How does a small protein hold on to a surface where greasy side chains lie among charges, amides and exposed backbone? Covering the greasy parts releases water, but a polar group buried along with them needs a new partner. That was the problem posed by this site on a CYTH domain-containing protein, and the binder facing it was a 72-residue minibinder.

The target: MSHLNVEFKARCHNLGQIRDILTIAYNANFHGLDHQIDTYFKPPNGRLKLREGNVENNLIYYERENKQGPKQSLVTLFDTQSANVRDLKEILTKSIGVLAVVDKIREIYFVDNVKFHLDQVKSLGNFVEVEALDKKGDIGREFLIRQCADFLKEFQIQEKDLISISYSNMLLELSKK

The starting design: MIFLDNYDRDRETFEELFLAQFKNIVKKYYSAFYRAKYSGEKDPEALEELKKKFKKQFERLLKNYLKFLKRQ

The two are predicted to dock like this:
């Protein structure tokens, strides 16, 4: 069953400030420190990436909705924690090709149903992601939108810093310049 | 790097962030433990829950670091 997810991503000029807000004001639950290498491939449909991390390890397929407002995704996760990831990566690389490789260090926090990523992304700089999740289907889209809006204000994120594209696309744009 | 808004600063190392998180977990636990043990209303169940929480968070962080080292 798909989970409703409302999210935003923003450039962040002071990750320490956001970390302090989360840990001091919100008593956020520290979930993990993850060095993630995300290899994005070129499937004929949707998006496909292999996440190699010390916290998260998955082959991730998702289809992005091209609609106004909150985006819904159909996400399929294949847990690669116990898999021969080297061979899997080689098979996908040779068969469908690599689009980009995103190398980041991610701090992961939770405040109730809201997930936070404090990201330091190689070649791109620092970012914050906020994901309001409705895993059980008992929260609702309007409340998730309000949660995200509240954290935008709390973190003092300005419109100019909001990012609508993926890290992989940012890397592709950077390489063209 | 003339364009400072797009400046790509060197990342903090995983080890530096690990140490910062380790310090934060210890500081939170020590403060809460001291409060629970020496406050006017002692609560043994709260103290045991706090110990379990600290152990879980510390073990998670240590597991993150050890797995990172194996990947290097």
């Amino acid at each position: 069953m798909s989970h409703l997810n409302v999210e935003f991503k923003a450039r962040c000029h002071n990750l320490g400030q956001i970390r302090d807000i989360l840990t001091i004001a919100y008593n956020a639950n520290f979930h993990g420190l993850d060095h993630q290498i995300d290899t994005y491939f070129k499937p004929p449909n949707g998006r496909l990436k292999l996440r190699e991390g010390n916290v998260e390890n998955n082959l991730i397929y998702y289809e992005r909705e091209n609609k106004q407002g909150p985006k819904q995704s159909l996400v399929t996760l294949f847990d690669t924690q116990s898999a021969n990831v080297r061979d899997l990566k080689e098979i996908l690389t040779k068969s469908i090709g690599v689009l980009a490789v995103v190398d980041k260090i991610r701090e992961i926090y939770f405040v109730d149903n809201v997930k936070f990523h404090l990201d330091q992304v190689k070649s791109l700089g620092n970012f914050v992601e906020v994901e309001a999740l409705d895993k059980k289907g008992d929260i609702g889209r309007e409340f998730l939108i309000r949660q995200c809006a509240d954290f935008l204000k709390e973190f003092q994120i300005q419109e100019k810093d909001l990012i609508s594209i993926s890290y992989s696309n940012m890397l592709l744009e950077l390489s063209k310049k | 790097m003339i364009f400072l808004d797009n400046y790509d600063r060197d990342r903090e190392t995983f080890e530096e962030l690990f140490l910062a998180q380790f310090k934060n977990i210890v500081k939170k636990y020590y403060s809460a433990f001291y409060r629970a043990k020496y406050s006017g209303e002692k609560d043994p169940e709260a103290l045991e829950e706090l110990k379990k929480k600290f152990k879980k968070q510390f073990e998670r962080l240590l597991k993150n670091y050890l797995k990172f080292l194996k990947r290097q």

Every structure and verdict here came from prediction, and no affinity was measured. Each trial made substitutions in the best design so far, which I'll call the template. They came in pairs, so keep in mind that each outcome belonged to both.

We began with p.Leu17Phe and p.Arg71Asn. Leu17, in the binder's second helix, lay against the target's Leu33 and Ile105. Arg71, in the third helix, hydrogen-bonded to the backbone of target His35 and Glu52. Against the target, this form was predicted to perform worse than the template. No reliable pose emerged, so I can only suggest that the ring was too bulky or the asparagine too short.

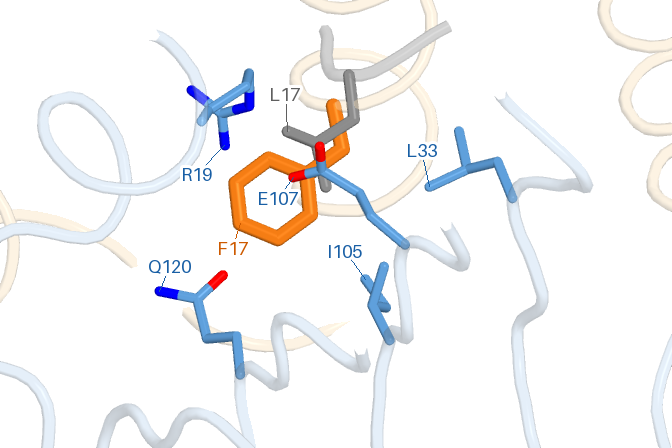
The p.Leu17Phe substitution near target Leu33 and Ile105, with the old side chain gray, the new one orange and target residues blue. These views use one predicted model apiece and draw its polar contacts as dashes; the discussion ignores those that don't recur across predictions.

Next came p.Lys67Tyr and p.Phe68Leu, neighbors on the third helix. Lys67 touched target Asn54 and hydrogen-bonded to Gln81, while Phe68 rested on His35 and Asn54. Introduce these, and what you got was a decline in predicted binding. Again the binder could not be placed with confidence. Perhaps leucine was a poor substitute for a flat ring against histidine.

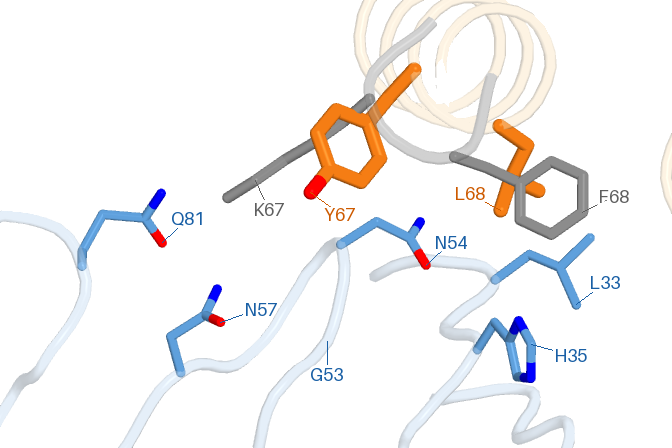
The p.Phe68Leu and p.Lys67Tyr substitutions with target His35, Asn54 and Gln81.

Then we had p.Arg60Ile and p.Arg71Lys. Both arginines bonded to target backbone, Arg60 at Phe30 and His31, and Arg71 at His35 and Glu52. The outcome for modelled engagement was essentially no change, so the template stayed. Ile60 leaned on target Phe30, Lys71 on Gly53 and Asn54, and binder Asn64 picked up Val55. The new packing may have offset the missing hydrogen bonds.

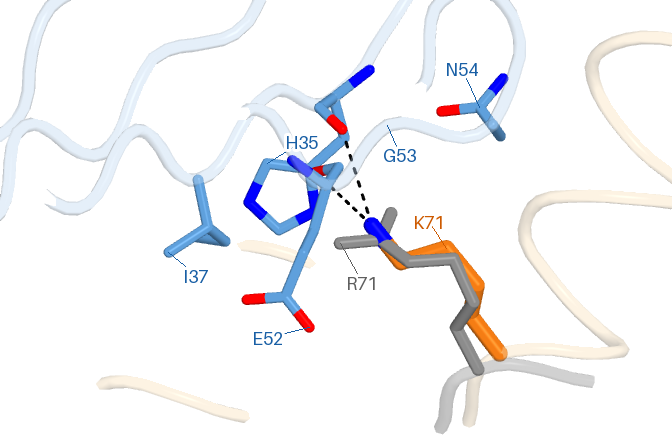
The p.Arg71Lys substitution with target His35, Glu52, Gly53 and Asn54.

Now take p.Asp8Val and p.Lys67Leu. Asp8, in a binder loop, hydrogen-bonded to the backbone of target Ser123, and Lys67 still reached Asn54 and Gln81. This form performed worse than the template in the prediction, and gave no dependable pose. Neither new side chain could hydrogen-bond, which may have mattered.

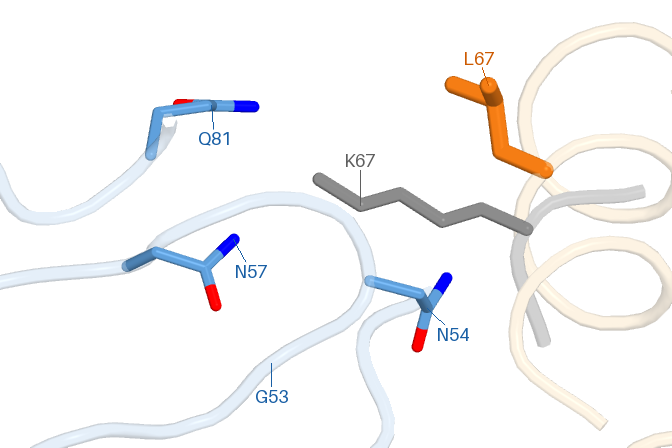
The p.Lys67Leu substitution with target Asn54 and Gln81.

The next trial combined p.Phe14Tyr and p.Leu17Ala in the second helix. Phe14 sat among target Leu33, Asp34, His35, Asn54 and Ile105, and Leu17 shared Leu33 and Ile105 with it. What you got was an improvement in predicted binding, and this became the template. Tyr14 kept much of the packing and added hydrogen bonds to Asn54 and the Leu33 backbone, while Ala17 touched only Leu33. Binder Thr13 and Asn24 gained contacts with target Gln120 and Arg19, respectively, though binder Gln21 lost its bond to Glu107. Plausibly the hydroxyl satisfied polar groups beside the ring, while alanine let the helix settle.

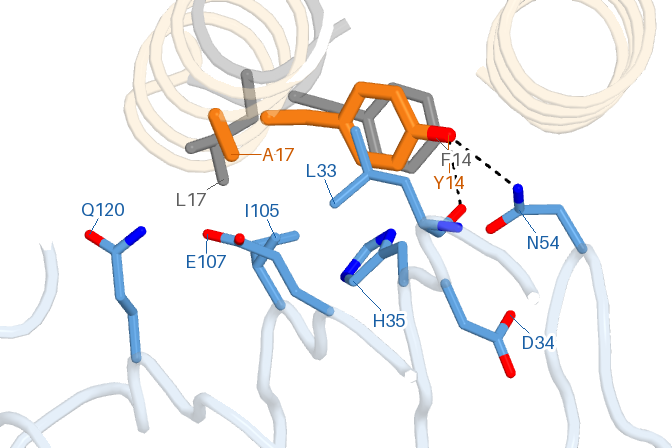
The p.Phe14Tyr and p.Leu17Ala substitutions with target Leu33, His35, Asn54 and Ile105.

On that template came p.Lys67Trp and p.Arg71Leu. Lys67 now touched just Asn54 on the target, and Arg71 bonded to the His35 and Glu52 backbone while covering Gly53 and Asn54. The outcome for computed engagement was a loss. Both new residues reached only Asn54, and binder Asn24 lost a hydrogen bond to target Asp20. Apparently the added hydrophobic bulk found little to cover.

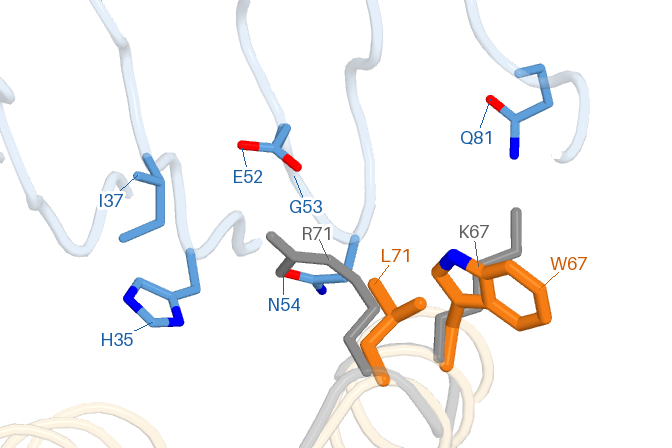
The p.Arg71Leu and p.Lys67Trp substitutions with target His35, Glu52 and Asn54.

Consider p.Gln21Val with p.Lys67Asn. Gln21, in the second helix, lay against target Phe30 and Tyr109 and hydrogen-bonded to the latter, while Lys67 rested on Asn54. Against the target, this form was predicted to perform far better than the template, and replaced it. Val21 met Phe30 and Glu107, and Asn67 stayed on Asn54, although binder Arg71 let go of the His35 backbone. A compact, nonpolar valine may have suited the Phe30 ring, but I can't separate its share from the asparagine's.

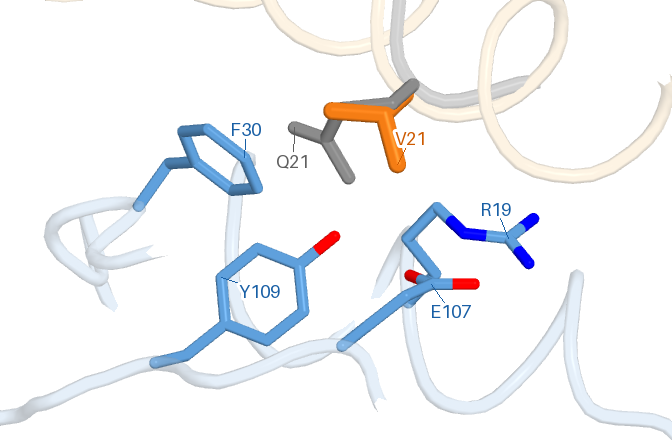
The p.Gln21Val substitution with target Phe30, Glu107 and Tyr109.

We moved to p.Leu61Gln and p.Arg71Thr, both on the third helix. Leu61 covered target Phe30 and Leu33, and Arg71 bonded to the Glu52 backbone while lying over Gly53 and Asn54. Introduce these, and predicted binding declined steeply. Gln61 kept only Phe30, and Thr71 merely grazed Asn54. The likely costs were an amide on a greasy patch and a side chain too short to reach the backbone.

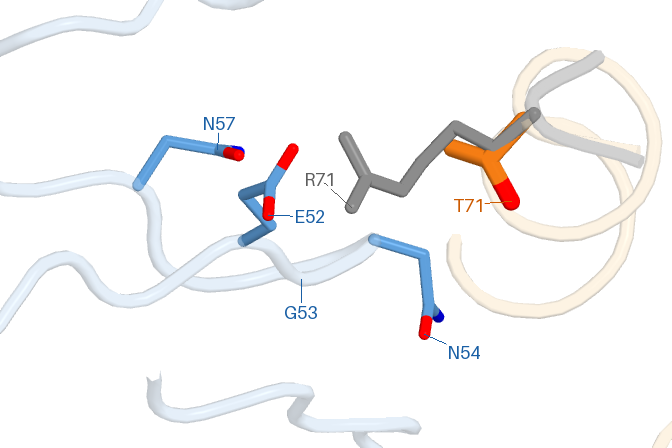
The p.Arg71Thr substitution with target Glu52, Gly53 and Asn54.

Then came p.Ile2Lys and p.Gln57Glu. Ile2, in the first helix, had no lasting contact with the target, and Gln57, in the third, only brushed Asn29 and Phe30. Modelled engagement showed no real change, and the template was kept. Lys2 made no steady contact either. Glu57 lay against target Phe30 and bonded to its backbone, but binder Lys28 lost its bond to Asn27, so the two effects may have cancelled.

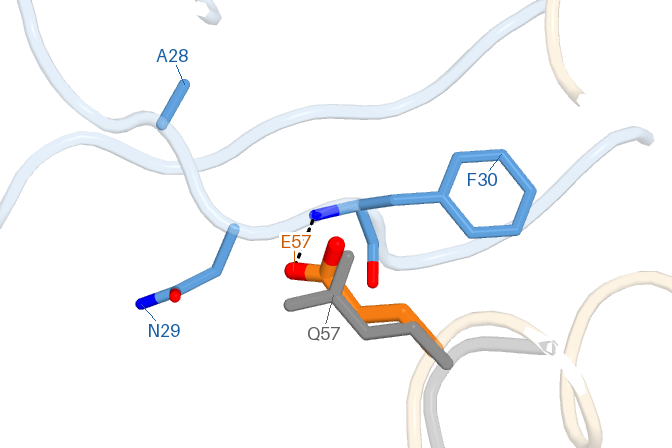
The p.Gln57Glu substitution with target Asn29 and Phe30.

The following trial paired p.Lys27Pro with p.Asn64Phe. Lys27, in the second helix, formed a salt bridge with target Asp20. Asn64, in the third, bonded to the Leu33 backbone, touched Val55, and used its own backbone to bond to Asn54. This form was expected to perform far worse than the template, and no trustworthy pose was found. Proline disrupts helices and carries no charge, and phenylalanine lacks the amide, so either could have been responsible.

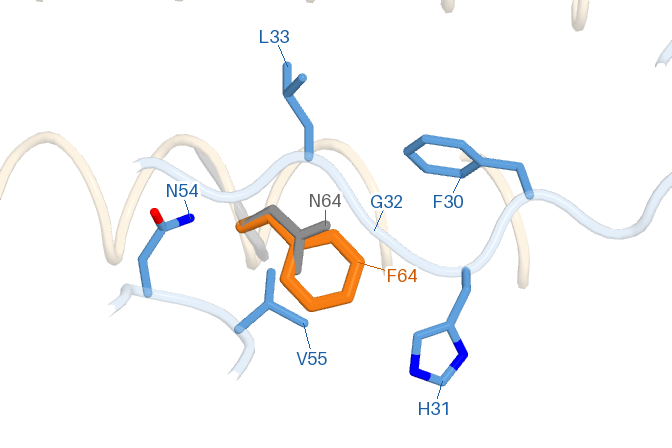
The p.Asn64Phe substitution with target Leu33, Asn54 and Val55.

Next were p.Phe68Ile and p.Arg71Gln. Phe68 rested on target His35 and Asn54, and Arg71 spanned Glu52, Gly53 and Asn54. What you got was a decline in computed binding. Ile68 kept both partners and added Leu33, but Gln71 scarcely reached Asn54, and binder Tyr14 lost its bond to the Leu33 backbone. Binder Asp10 and Thr13 also lost contacts, suggesting that the disturbance had spread to the second helix.

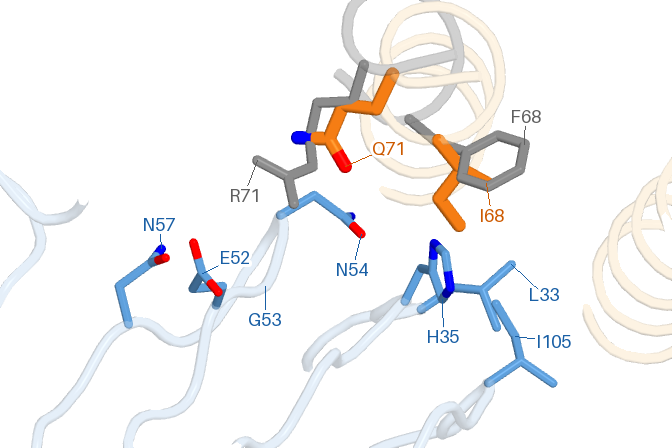
The p.Phe68Ile and p.Arg71Gln substitutions with target Leu33, His35, Glu52 and Asn54.

Now for p.Lys28Arg with p.Phe68Leu. Lys28, in the second helix, hydrogen-bonded to target Asn27 and the Ala28 backbone, and Phe68 sat on His35 and Asn54. The outcome for predicted engagement was a loss. Arg28 touched Thr23 instead, and although Leu68 kept the ring's partners, binder Arg71 lost its bond to Glu52. Keeping the charge and the greasiness was apparently not enough to preserve the fit.

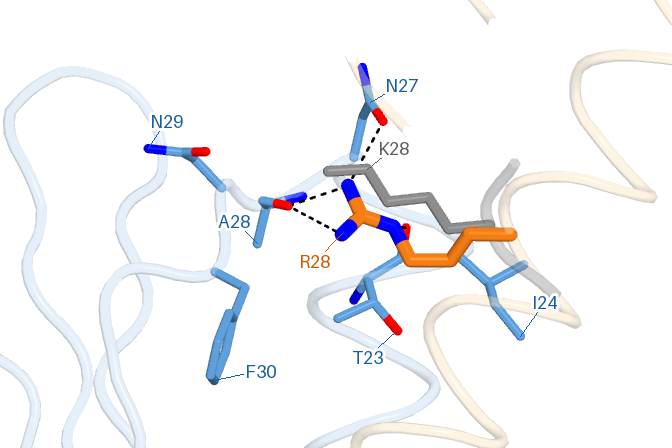
The p.Lys28Arg substitution with target Thr23, Asn27 and Ala28.

Then p.Tyr14Phe and p.Ala17Leu restored two starting residues. Tyr14 had been bonding to target Asn54 and the Leu33 backbone, and Ala17 touching Leu33. This form performed far worse than the template in the model, with no credible pose. That reinforced the case for tyrosine and alanine together, without telling us whether the hydroxyl or the extra room mattered more.

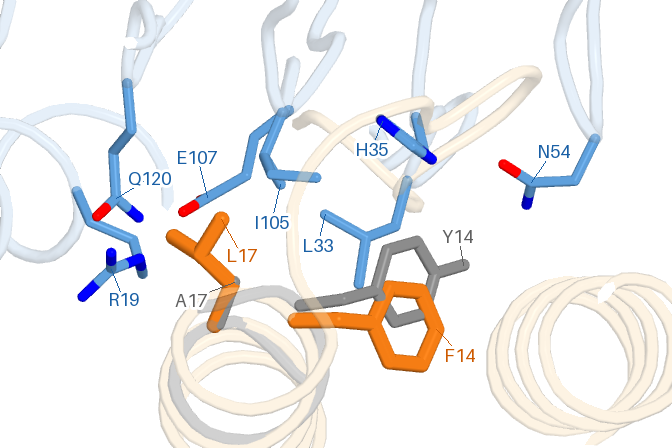
The p.Ala17Leu and p.Tyr14Phe substitutions, laid onto the earlier design's pose, with target Leu33, Asn54 and Ile105.

Another trial brought p.Val21Leu and p.Phe68Ser. Val21 touched target Phe30 and Glu107, and Phe68 touched His35 and Asn54. Introduce these, and you got a large decline in predicted binding. Leu21 kept its partners and added Leu33, whereas Ser68 retained only Asn54. Uncovering His35 seemed the likelier cause, though crowding by the leucine remained possible.

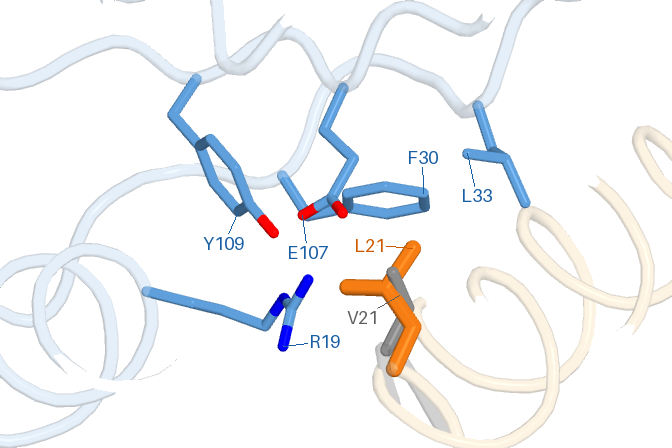
The p.Val21Leu substitution with target Phe30, Leu33 and Glu107.

We also had p.Asn67Asp and p.Gln72Asn. Asn67 lay against target Asn54, and Gln72, at the binder's tail, hardly touched His35. The outcome for computed engagement was no appreciable change, and the template stood. Asp67 just skimmed Asn54, and Asn72 stayed marginal at His35. Both positions seemed peripheral enough to accept modest polar changes.

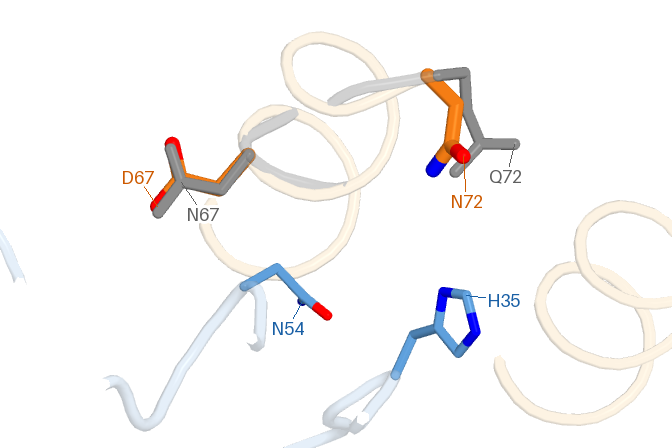
The p.Asn67Asp and p.Gln72Asn substitutions with target His35 and Asn54.

So the best design carried p.Phe14Tyr, p.Leu17Ala, p.Gln21Val and p.Lys67Asn. It was predicted to bind far better than the start, with a confidently modelled interface.

Its sequence: MIFLDNYDRDRETYEEAFLAVFKNIVKKYYSAFYRAKYSGEKDPEALEELKKKFKKQFERLLKNYLNFLKRQ

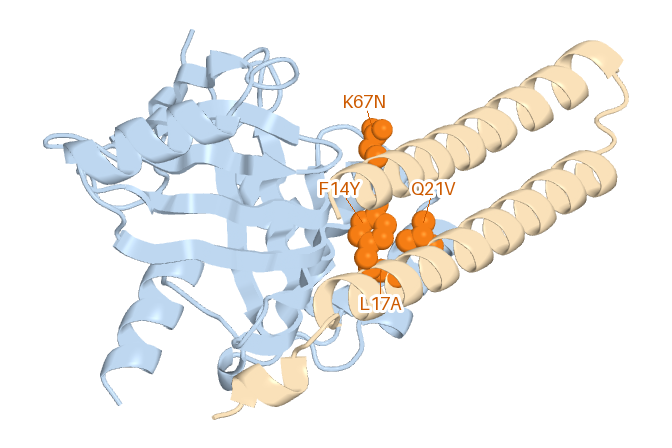
The whole final complex, with the target pale blue, the binder pale orange and the side chains that differ from the start as orange spheres.

What did this target want, remembering that no substitution was tested alone? On the binder's second helix, the predictions favored tyrosine at 14, packing around target Leu33 and Ile105 while hydrogen-bonding at the edge, together with a small alanine at 17 and a compact valine at 21 against Phe30. Lysines at 27 and 28 supplied polar contacts with target Asp20 and Asn27.

On the third helix, they favored leucine at 61 over target Phe30 and Leu33, asparagine at 64 for the exposed backbone, a small polar residue at 67, and phenylalanine at 68 against His35. Position 71 appeared to need a long, positive side chain, arginine or perhaps lysine, beside target Gly53 and Asn54.

The changes to avoid, on these predictions, were bulk at binder position 17, large hydrophobic groups at 64 or 67, proline at 27, a polar residue at 61, loss of the ring at 68, and shorter, neutral residues at 71.